# Antibody changes against a DUF4286 family protein

Target, a DUF4286 family protein from Saprospiraceae bacterium: MISYNVSVTIDSEIEQEWVEWMKTIHIPDVMATGCFTEYRFYKLMKPEDEEGLTFIMQYKALTMEDYHRYSTDHAPALQQETHKRYKDRFVAFRTIMVEV

Starting antibody Fv, numbered sequentially along each chain: VH: QVQLQQSDAELVKPGASVKISCKASGYKSKLGRMHWAKQKPEQGLEWIGYININSGNTKYNEKFKGKATLTADKSSSTAYMQLNSLTSEDSAVYFCKRYSSYHWGQGTTLTVSS VL: DIQMTQSPASLSVSVGETVTITCRASENLFNDLAWYQQKQGKSPQLLVYARVLLEDGVPSRFSGSGSGTQYSLKINSLQSEDFGSYYCQHSGPNSITFGGGTRLEIK

Co-folded model of the target and the binder:
């Protein structure tokens, strides 16, 4: 099991709109690619945030090949949609984890 | 309209200090992290560090600890970089850059000459 | 710390040729790679972000590609205004890393 993790820090002023867009549009679009079997969407609990509000997305893939297919075939278009809508209002960082 | 406006070019003597400013205006985003970079003539870009204008939190490239001091004034949305104990190796163009965007200041040329 | 190696360091080419500049990283960048053009005496100007997304107003002869640890900027049908320096950049959670740059000179 592979976990593709995206940490997103957003401008606090867009929280409500961004969370709604994530739940109703972006996450469904990511899941519709067929590359991931499940997801979790978390808000990072911290007392103070240097860069605004941080959220963590975890997308579970069965194999590393499923993640590579996502990264090659789908990620550019989905990333473009996010940048088009929220340019200059967020930063994102990504990691890959393997279940042990 | 968005803008990163840096202070004017400086000509200083070795051993002096200088303080370069970078004022952000027109940005809708409240993300306040501002990065600084150095570029010597005919050379590449080198990361110095950042300051979050809203919190005052900083991080430095180890190479620039002791050389550079980053401060900010939240009310004017201005970041500052002080460079100490100047030598000819500090002669360069210094840029500020917003973290959440791809916008750069126009650069501040520092010339350290006896 | 991420190390980034940009190649070639310099290139002498004619108008109308196709140019490819490569940026190689010490670890996976997850497509978080930008390309800048810098004219002499000016600040860097964004060309490409998220490895493939073209900044508004940038001509379509510029394109980005790559994944993982290797990324490229391609300039098709080079124009005289394209000469200058080019840099790749990765933004990490706590730092920025730049490639060493590529000087593109008109032959």
């Amino acid at each position: 099991m592979i976990s593709y993790n995206v940490s997103v820090t957003i401008d606090s002023e867009i929280e409500q709109e961004w969370v709604e867009w994530m739940k109703t549009i972006h996450i469904p679009d990511v899941m519709a690619t067929g590359c991931f079997t499940e997801y979790r969407f978390y808000k990072l609990m911290k007392p103070e945030d240097e860069e605004g509000l941080t959220f963590i997305m975890q997308y579970k893939a069965l194999t590393m090949e499923d993640y590579h297919r996502y990264s090659t075939d789908h990620a550019p278009a989905l990333q473009q949609e996010t940048h088009k809508r929220y340019k200059d209002r967020f930063v994102a960082f990504r990691t890959i984890m393997v279940e042990v | 309209q968005v803008q990163l406006q840096q202070s004017d070019a400086e000509l200083v003597k070795p051993g002096a200090s200088v303080k370069i400013s970078c004022k952000a205006s027109g940005y809708k985003s409240k993300l306040g992290r501002m990065h600084w970079a150095k570029q010597k003539p005919e050379q590449g870009l080198e990361w110095i560090g950042y300051i979050n204008i809203n919190s005052g939190n900083t991080k430095y490239n180890e190479k620039f600890k002791g050389k550079a001091t980053l401060t900010a004034d939240k009310s004017s949305s201005t970041a500052y970089m002080q460079l100490n104990s100047l030598t000819s190796e500090d002669s360069a163009v210094y840029f500020c850059k917003r973290y959440s965007s791809y916008h750069w200041g126009q650069g501040t040329t520092l010339t350290v000459s006896s | 710390d991420i190390q980034m190696t940009q190649s070639p360091a310099s290139l002498s080419v004619s108008v109308g040729e196709t140019v490819t500049i490569t940026c190689r990283a010490s670890e996976n960048l997850f497509n978080d790679l930008a390309w800048y053009q810098q004219k002499q005496g000016k600040s860097p100007q964004l060309l490409v972000y998220a490895r493939v997304l073209l900044e508004d107003g940038v001509p379509s002869r510029f394109s980005g590609s790559g994944s993982g640890t290797q990324y490229s900027l391609k300039i098709n049908s080079l124009q005289s205004e394209d000469f200058g320096s080019y840099y790749c950049q990765h933004s990490g959670p706590n730092s920025i890393t730049f490639g060493g740059g590529t000087r593109l000179e008109i032959k």

All structures here are model-generated, and their effects on binding are predicted rather than measured.

## Heavy-chain loops and the light-chain edge

Q: What does heavy S29T do to the starting design?

A: It is computed to be unfavorable. In CDR-H1, Ser29 hydrogen-bonds to the backbone of target Asp88, whereas threonine bonds to target Asp11. The added methyl may steer the hydroxyl toward a less useful partner.

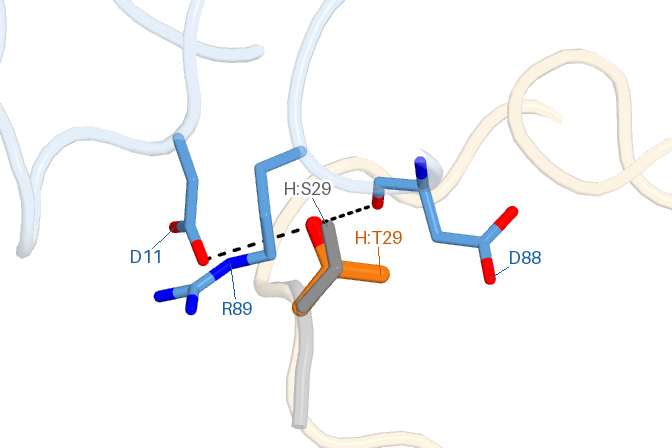
Heavy S29T, with the old side chain gray, the new one orange, and target Asp11, Asp88 and Arg89 blue. The close-ups each come from a single predicted structure, whose polar contacts are dashed; the description keeps to bonds found in a majority of the models.

Q: How does heavy L31E/S101R fare?

A: This mutant is far less likely to bind, by the model. Leu31 in CDR-H1 nestles against target Ile10, Asp11, Glu51, Arg89 and Phe90, while glutamate only grazes Glu51. In CDR-H3, Arg101 keeps serine's contact with target Asp88 and adds a bond to its backbone. Placing a carboxylate in a partly greasy, partly acidic site seems the likelier problem.

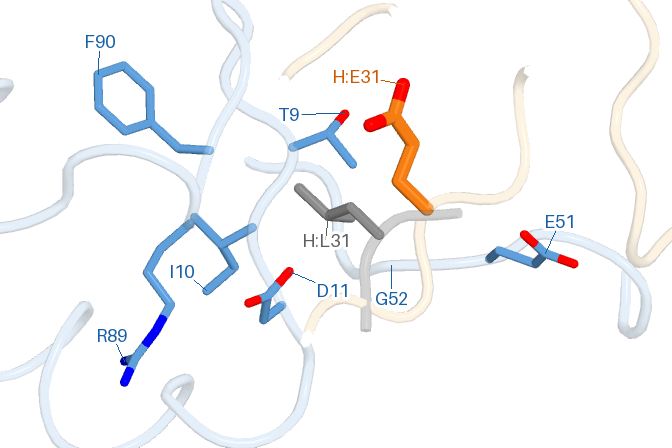
Heavy L31E among target Ile10, Asp11, Glu51, Arg89 and Phe90.

Q: What about heavy H103Y/light L53F?

A: The pair is predicted to be very harmful. Position 103 in CDR-H3 goes from no steady contact to brushing target Asp88. In CDR-L2, leucine touches target Gln80 and His83, but phenylalanine keeps only Gln80, perhaps fitting this helix less well.

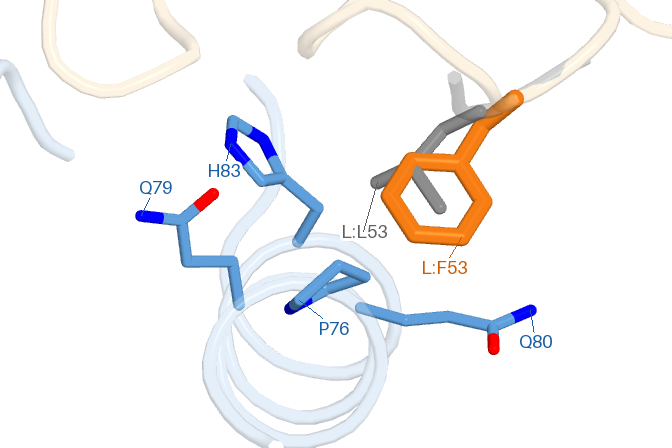
Light L53F beside target Gln80 and His83.

## CDR-L1

Q: What follows from light D32E?

A: The change is predicted to be helpful and is carried forward. Asp32 only skims target Ala92. One methylene longer, glutamate forms a salt bridge with target Arg94 and a hydrogen bond with target His83, so reach probably explains the gain.

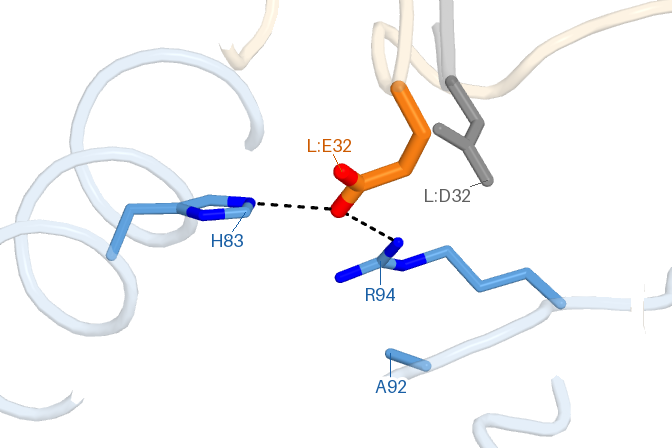
Light D32E with target His83, Ala92 and Arg94.

Q: How does light F30R/P93T compare with the best design so far?

A: It is computed to be strongly unfavorable. Phe30 lies against target Tyr4, Arg94 and Ile96, whereas arginine makes only glancing contacts, possibly repelled by Arg94. In CDR-L3, threonine retains proline's contact with target Phe93, though the antibody shifts.

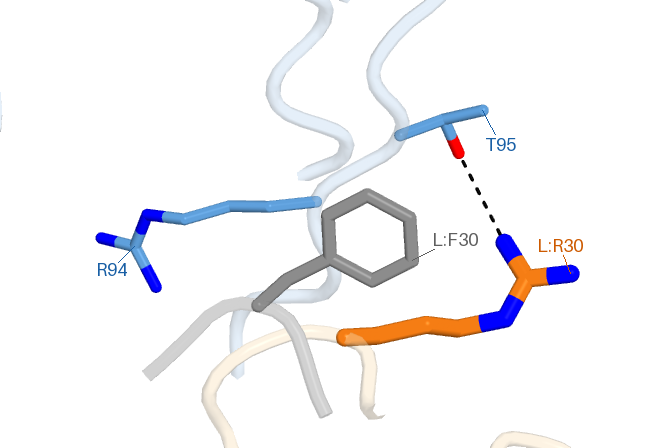
Light F30R near target Arg94 and Thr95, with the old binder overlaid on the new pose.

Q: What is the effect of light N31M?

A: It is predicted to be tolerated, without gain, and Asn31 stays. Methionine trades a hydrogen bond to target Gln79 for packing against target Tyr4, Ser71 and Ala75, and light Glu32 loses its bond to target His83. The new packing may offset these polar losses.

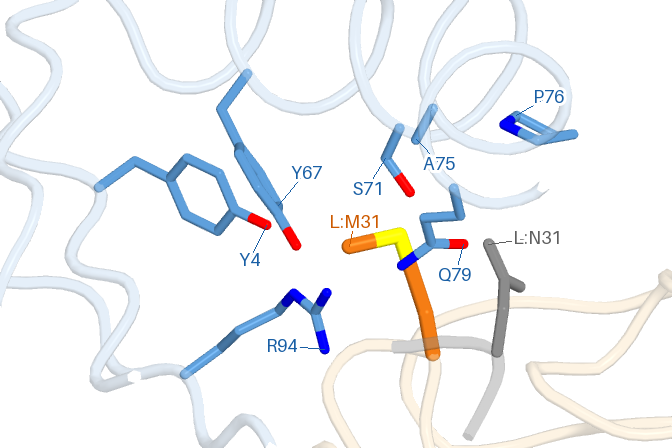
Light N31M among target Tyr4, Ser71, Ala75 and Gln79.

## The heavy loops, CDR-L3 and the light framework

Q: Where does heavy S29N/R33H leave the design?

A: It is about as likely to bind, by the model, and neither change is kept. Asn29 gives up the bond to target Asp88, and His33 loses arginine's salt bridge with target Glu48. The antibody repositions, and a new bridge between heavy Arg98 and target Asp11 may compensate.

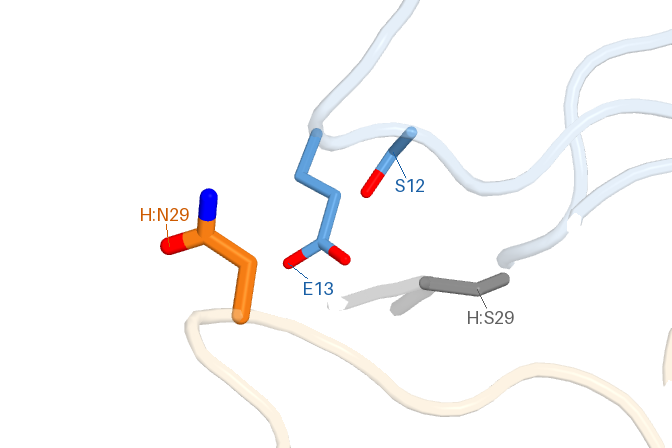
Heavy S29N near target Ser12 and Glu13, with the old binder overlaid on the new pose.

Q: What happens with heavy S100T/light G92T?

A: This mutant is predicted to be advantageous and becomes the best design so far. Where Ser100 in CDR-H3 made only faint contact, threonine hydrogen-bonds to target Asp11, pairs backbones with target Arg89 and rests against Arg89 and Phe90. Light Thr92 reaches target Phe93, where glycine had no steady contact. Threonine's mix of hydroxyl and methyl may suit both sites, but the pose shifts and neither change can take sole credit.

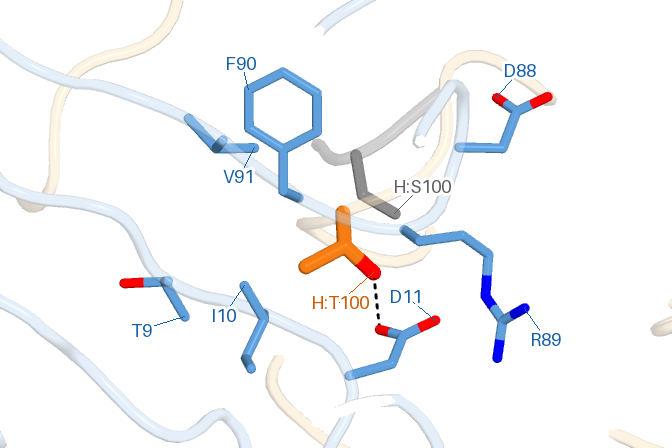
Heavy S100T with target Asp11, Arg89 and Phe90.

Q: How does heavy S55R/light Y49L turn out?

A: It is predicted to be severely damaging. Position 55 in CDR-H2 moves from target Asp49 to Glu48, while leucine keeps the framework tyrosine's contacts with target His83 and Lys87. The cost may be indirect, since the pose changes and heavy Arg98 loses its salt bridge.

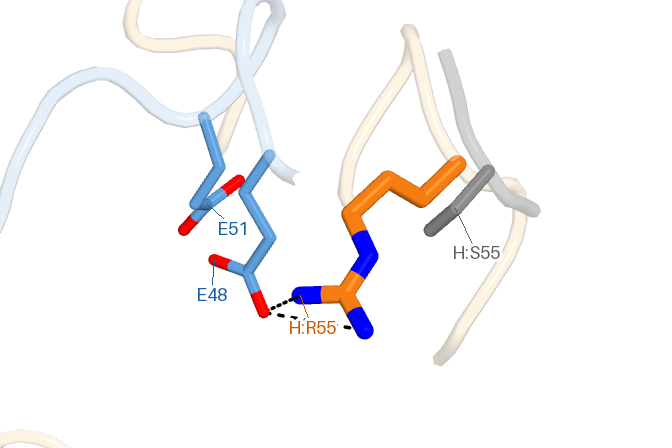
Heavy S55R near target Glu48 and Glu51, with the old binder overlaid on the new pose.

Q: And heavy T100R/light Y49N?

A: By the model, binding becomes much less likely. Arg100 gains salt bridges with target Asp11 and Glu51 but loses threonine's backbone pairing. Asn49 replaces tyrosine's packing with a hydrogen bond to target His83. The new polar links apparently cannot make up for the lost fit.

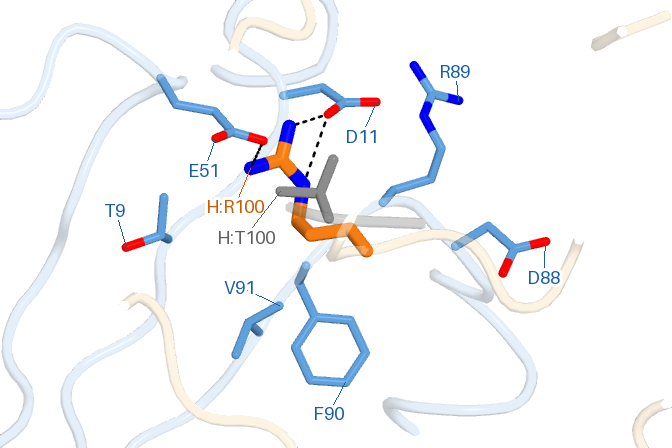
Heavy T100R among target Asp11, Glu51, Arg89 and Phe90.

Q: What does light R51S/S91M do?

A: It is predicted to be harmless but no better, and is set aside. In CDR-L2, serine drops arginine's marginal contacts with target Pro76 and Gln80. In CDR-L3, methionine settles against target Val91, which serine only grazed. Hydrogen bonds lost by the heavy chain may cancel that gain.

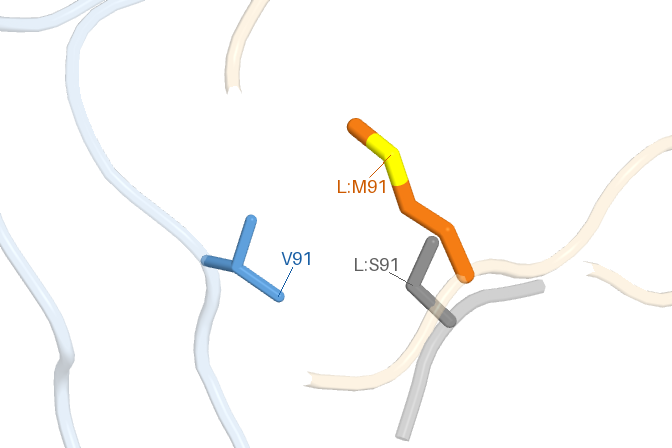
Light S91M beside target Val91.

## CDR-H2 and the target's acidic loop

Q: What comes of heavy I53T/N54G?

A: The pair is computed to be favorable, and both changes are kept. Ile53 had no steady partner, but threonine hydrogen-bonds to target Glu51. Gly54, like asparagine, makes little contact. Its flexibility may let heavy Ser55 form its new backbone bond with target Asp49, though neither change is tested alone.

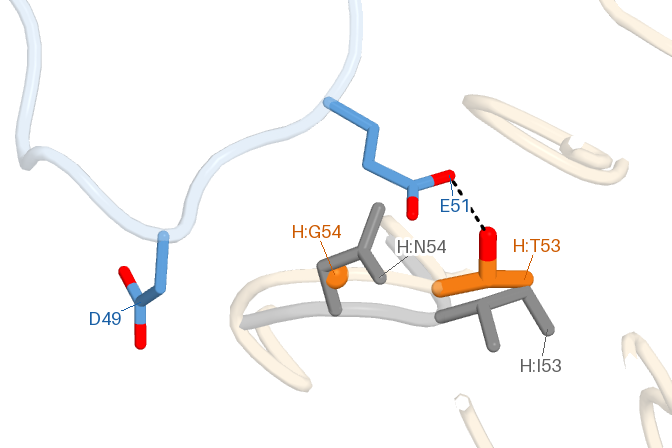
Heavy I53T/N54G with target Asp49 and Glu51.

Q: How does heavy S55K/T100Y compare with the best design so far?

A: It is predicted to be highly damaging. Lys55 touches target Glu48 instead of pairing backbones with Asp49. Tyr100 still contacts target Arg89 and Phe90 but lacks both of threonine's hydrogen bonds. Either larger side chain could disturb the spacing these bonds need.

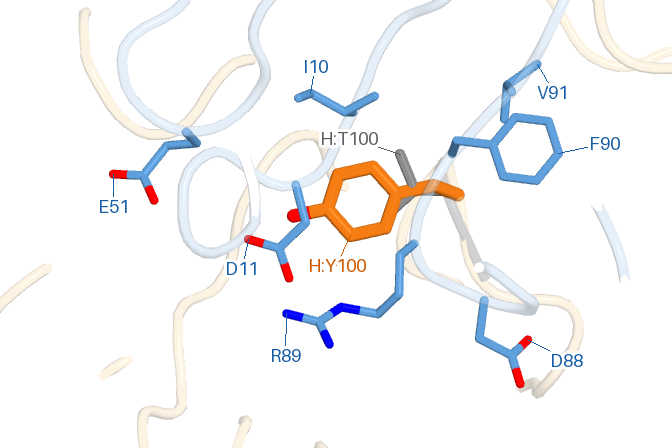
Heavy T100Y among target Asp11, Arg89 and Phe90.

## The target's helix and strands

Q: What happens with light Y49Q alone?

A: This mutant is much less likely to bind, by the model. Tyrosine leans on target His83 and Lys87, which glutamine scarcely reaches. The antibody shifts, and heavy Gly32 and Asn52 lose their bonds to target Glu51, suggesting that the ring helps position the whole interface.

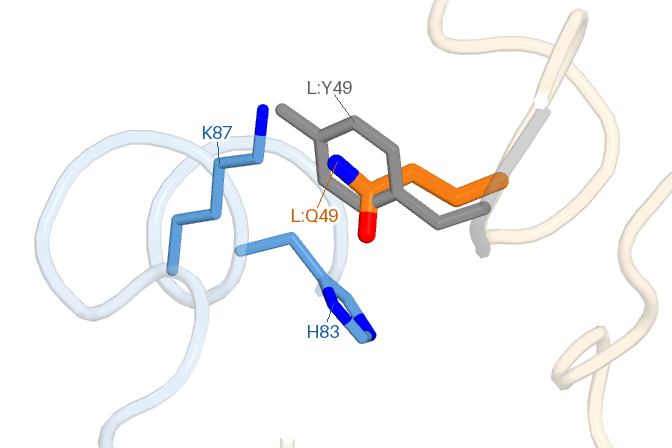
Light Y49Q beside target His83 and Lys87.

Q: What about heavy N57G/Y99D?

A: It is computed to be neutral and is not retained. Glycine removes a faint CDR-H2 contact with target Glu50. In CDR-H3, aspartate keeps tyrosine's contact with target Val91 but not Thr9, so this ring appears dispensable.

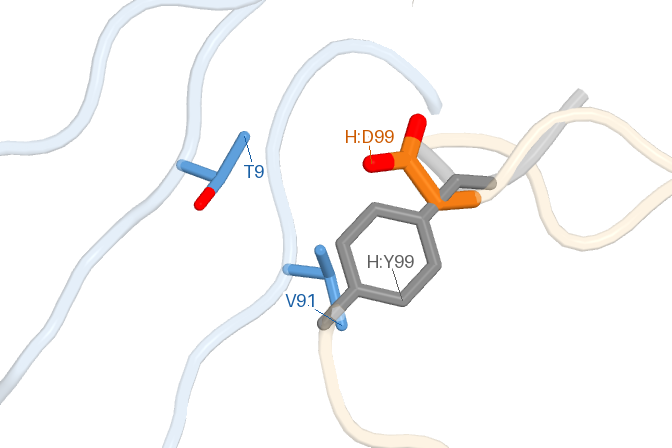
Heavy Y99D with target Thr9 and Val91.

Q: How does heavy N52Y/light E32R fare?

A: Together the changes are predicted to be very harmful. Tyr52 still touches target Glu50 and Glu51 but lacks asparagine's bond to the Glu51 backbone. Arg32 lies against target Phe93, abandoning glutamate's links to His83 and Arg94. Reversing the charge beside that target arginine plausibly contributes.

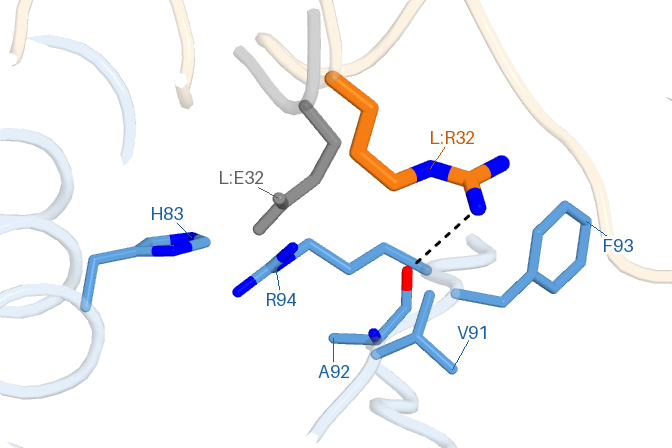
Light E32R near target His83, Phe93 and Arg94.

Q: What results from heavy T53I/light T92G?

A: Restoring these starting residues is computed to be strongly unfavorable. Ile53 loses the hydrogen bond to target Glu51, Gly92 hardly reaches target Phe93, and the pose shifts. At least one of these threonines therefore seems important.

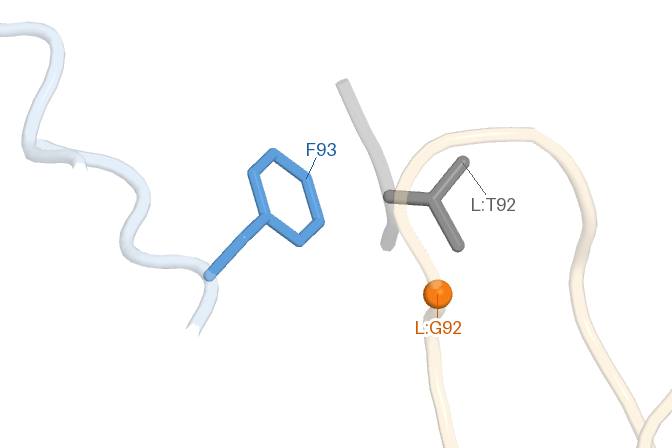
Light T92G beside target Phe93.

Q: What does heavy G32T/light Y49Q do?

A: It is predicted to be severely damaging. Thr32 in CDR-H1 keeps glycine's backbone bond to target Glu51 and adds another hydrogen bond to it. Gln49 bonds to target His83 but loses the ring's packing, and the antibody moves. Since Y49Q also fares badly alone, it may account for the loss.

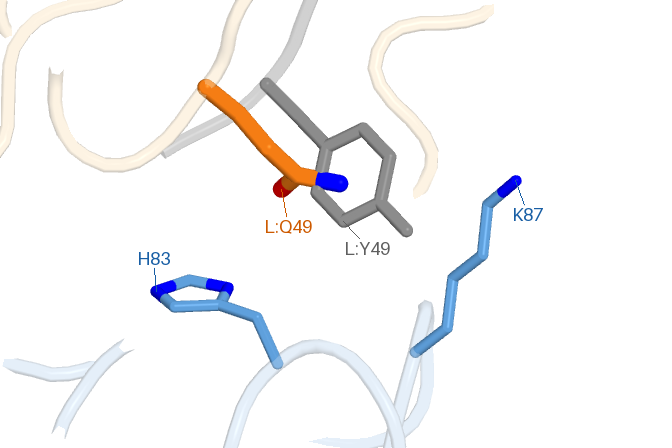
Light Y49Q with target His83 and Lys87.

## The whole interface

The overall best design carries heavy I53T/N54G/S100T and light D32E/G92T. By the model, it is far more likely to bind than the starting design, and its interface is predicted with confidence.

Final sequence: VH: QVQLQQSDAELVKPGASVKISCKASGYKSKLGRMHWAKQKPEQGLEWIGYINTGSGNTKYNEKFKGKATLTADKSSSTAYMQLNSLTSEDSAVYFCKRYTSYHWGQGTTLTVSS VL: DIQMTQSPASLSVSVGETVTITCRASENLFNELAWYQQKQGKSPQLLVYARVLLEDGVPSRFSGSGSGTQYSLKINSLQSEDFGSYYCQHSTPNSITFGGGTRLEIK

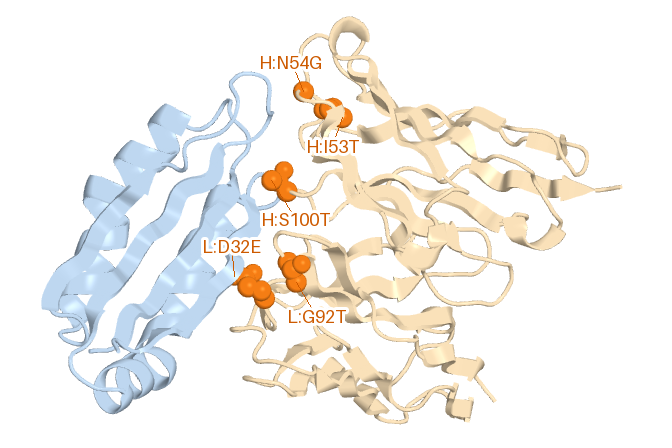
The final complex, with the target pale blue, the binder pale orange and the changed side chains as orange spheres.

On the heavy chain, the predictions favor compact hydrogen-bonding residues. Thr100 fits against target Asp11, Arg89 and Phe90, with heavy Arg98 bridging to Asp11. Heavy Asn52, Thr53 and Ser55, around a flexible Gly54, meet the target's acidic loop from Asp49 to Glu51.

On the light chain, they favor glutamate at 32 for target Arg94 and His83, tyrosine at 49 for target His83 and Lys87, and threonine at 92 for target Phe93. Light Phe30 and Leu53 supply further packing, while light 31, 51 and 91 and heavy 57 and 99 appear more permissive.

The predictions argue against replacing light Tyr49. On the less certain evidence of paired changes, they also disfavor positive charge at light 30 or 32, glutamate at heavy 31, and bulky side chains at heavy 52, 55 or 100, even when these add salt bridges.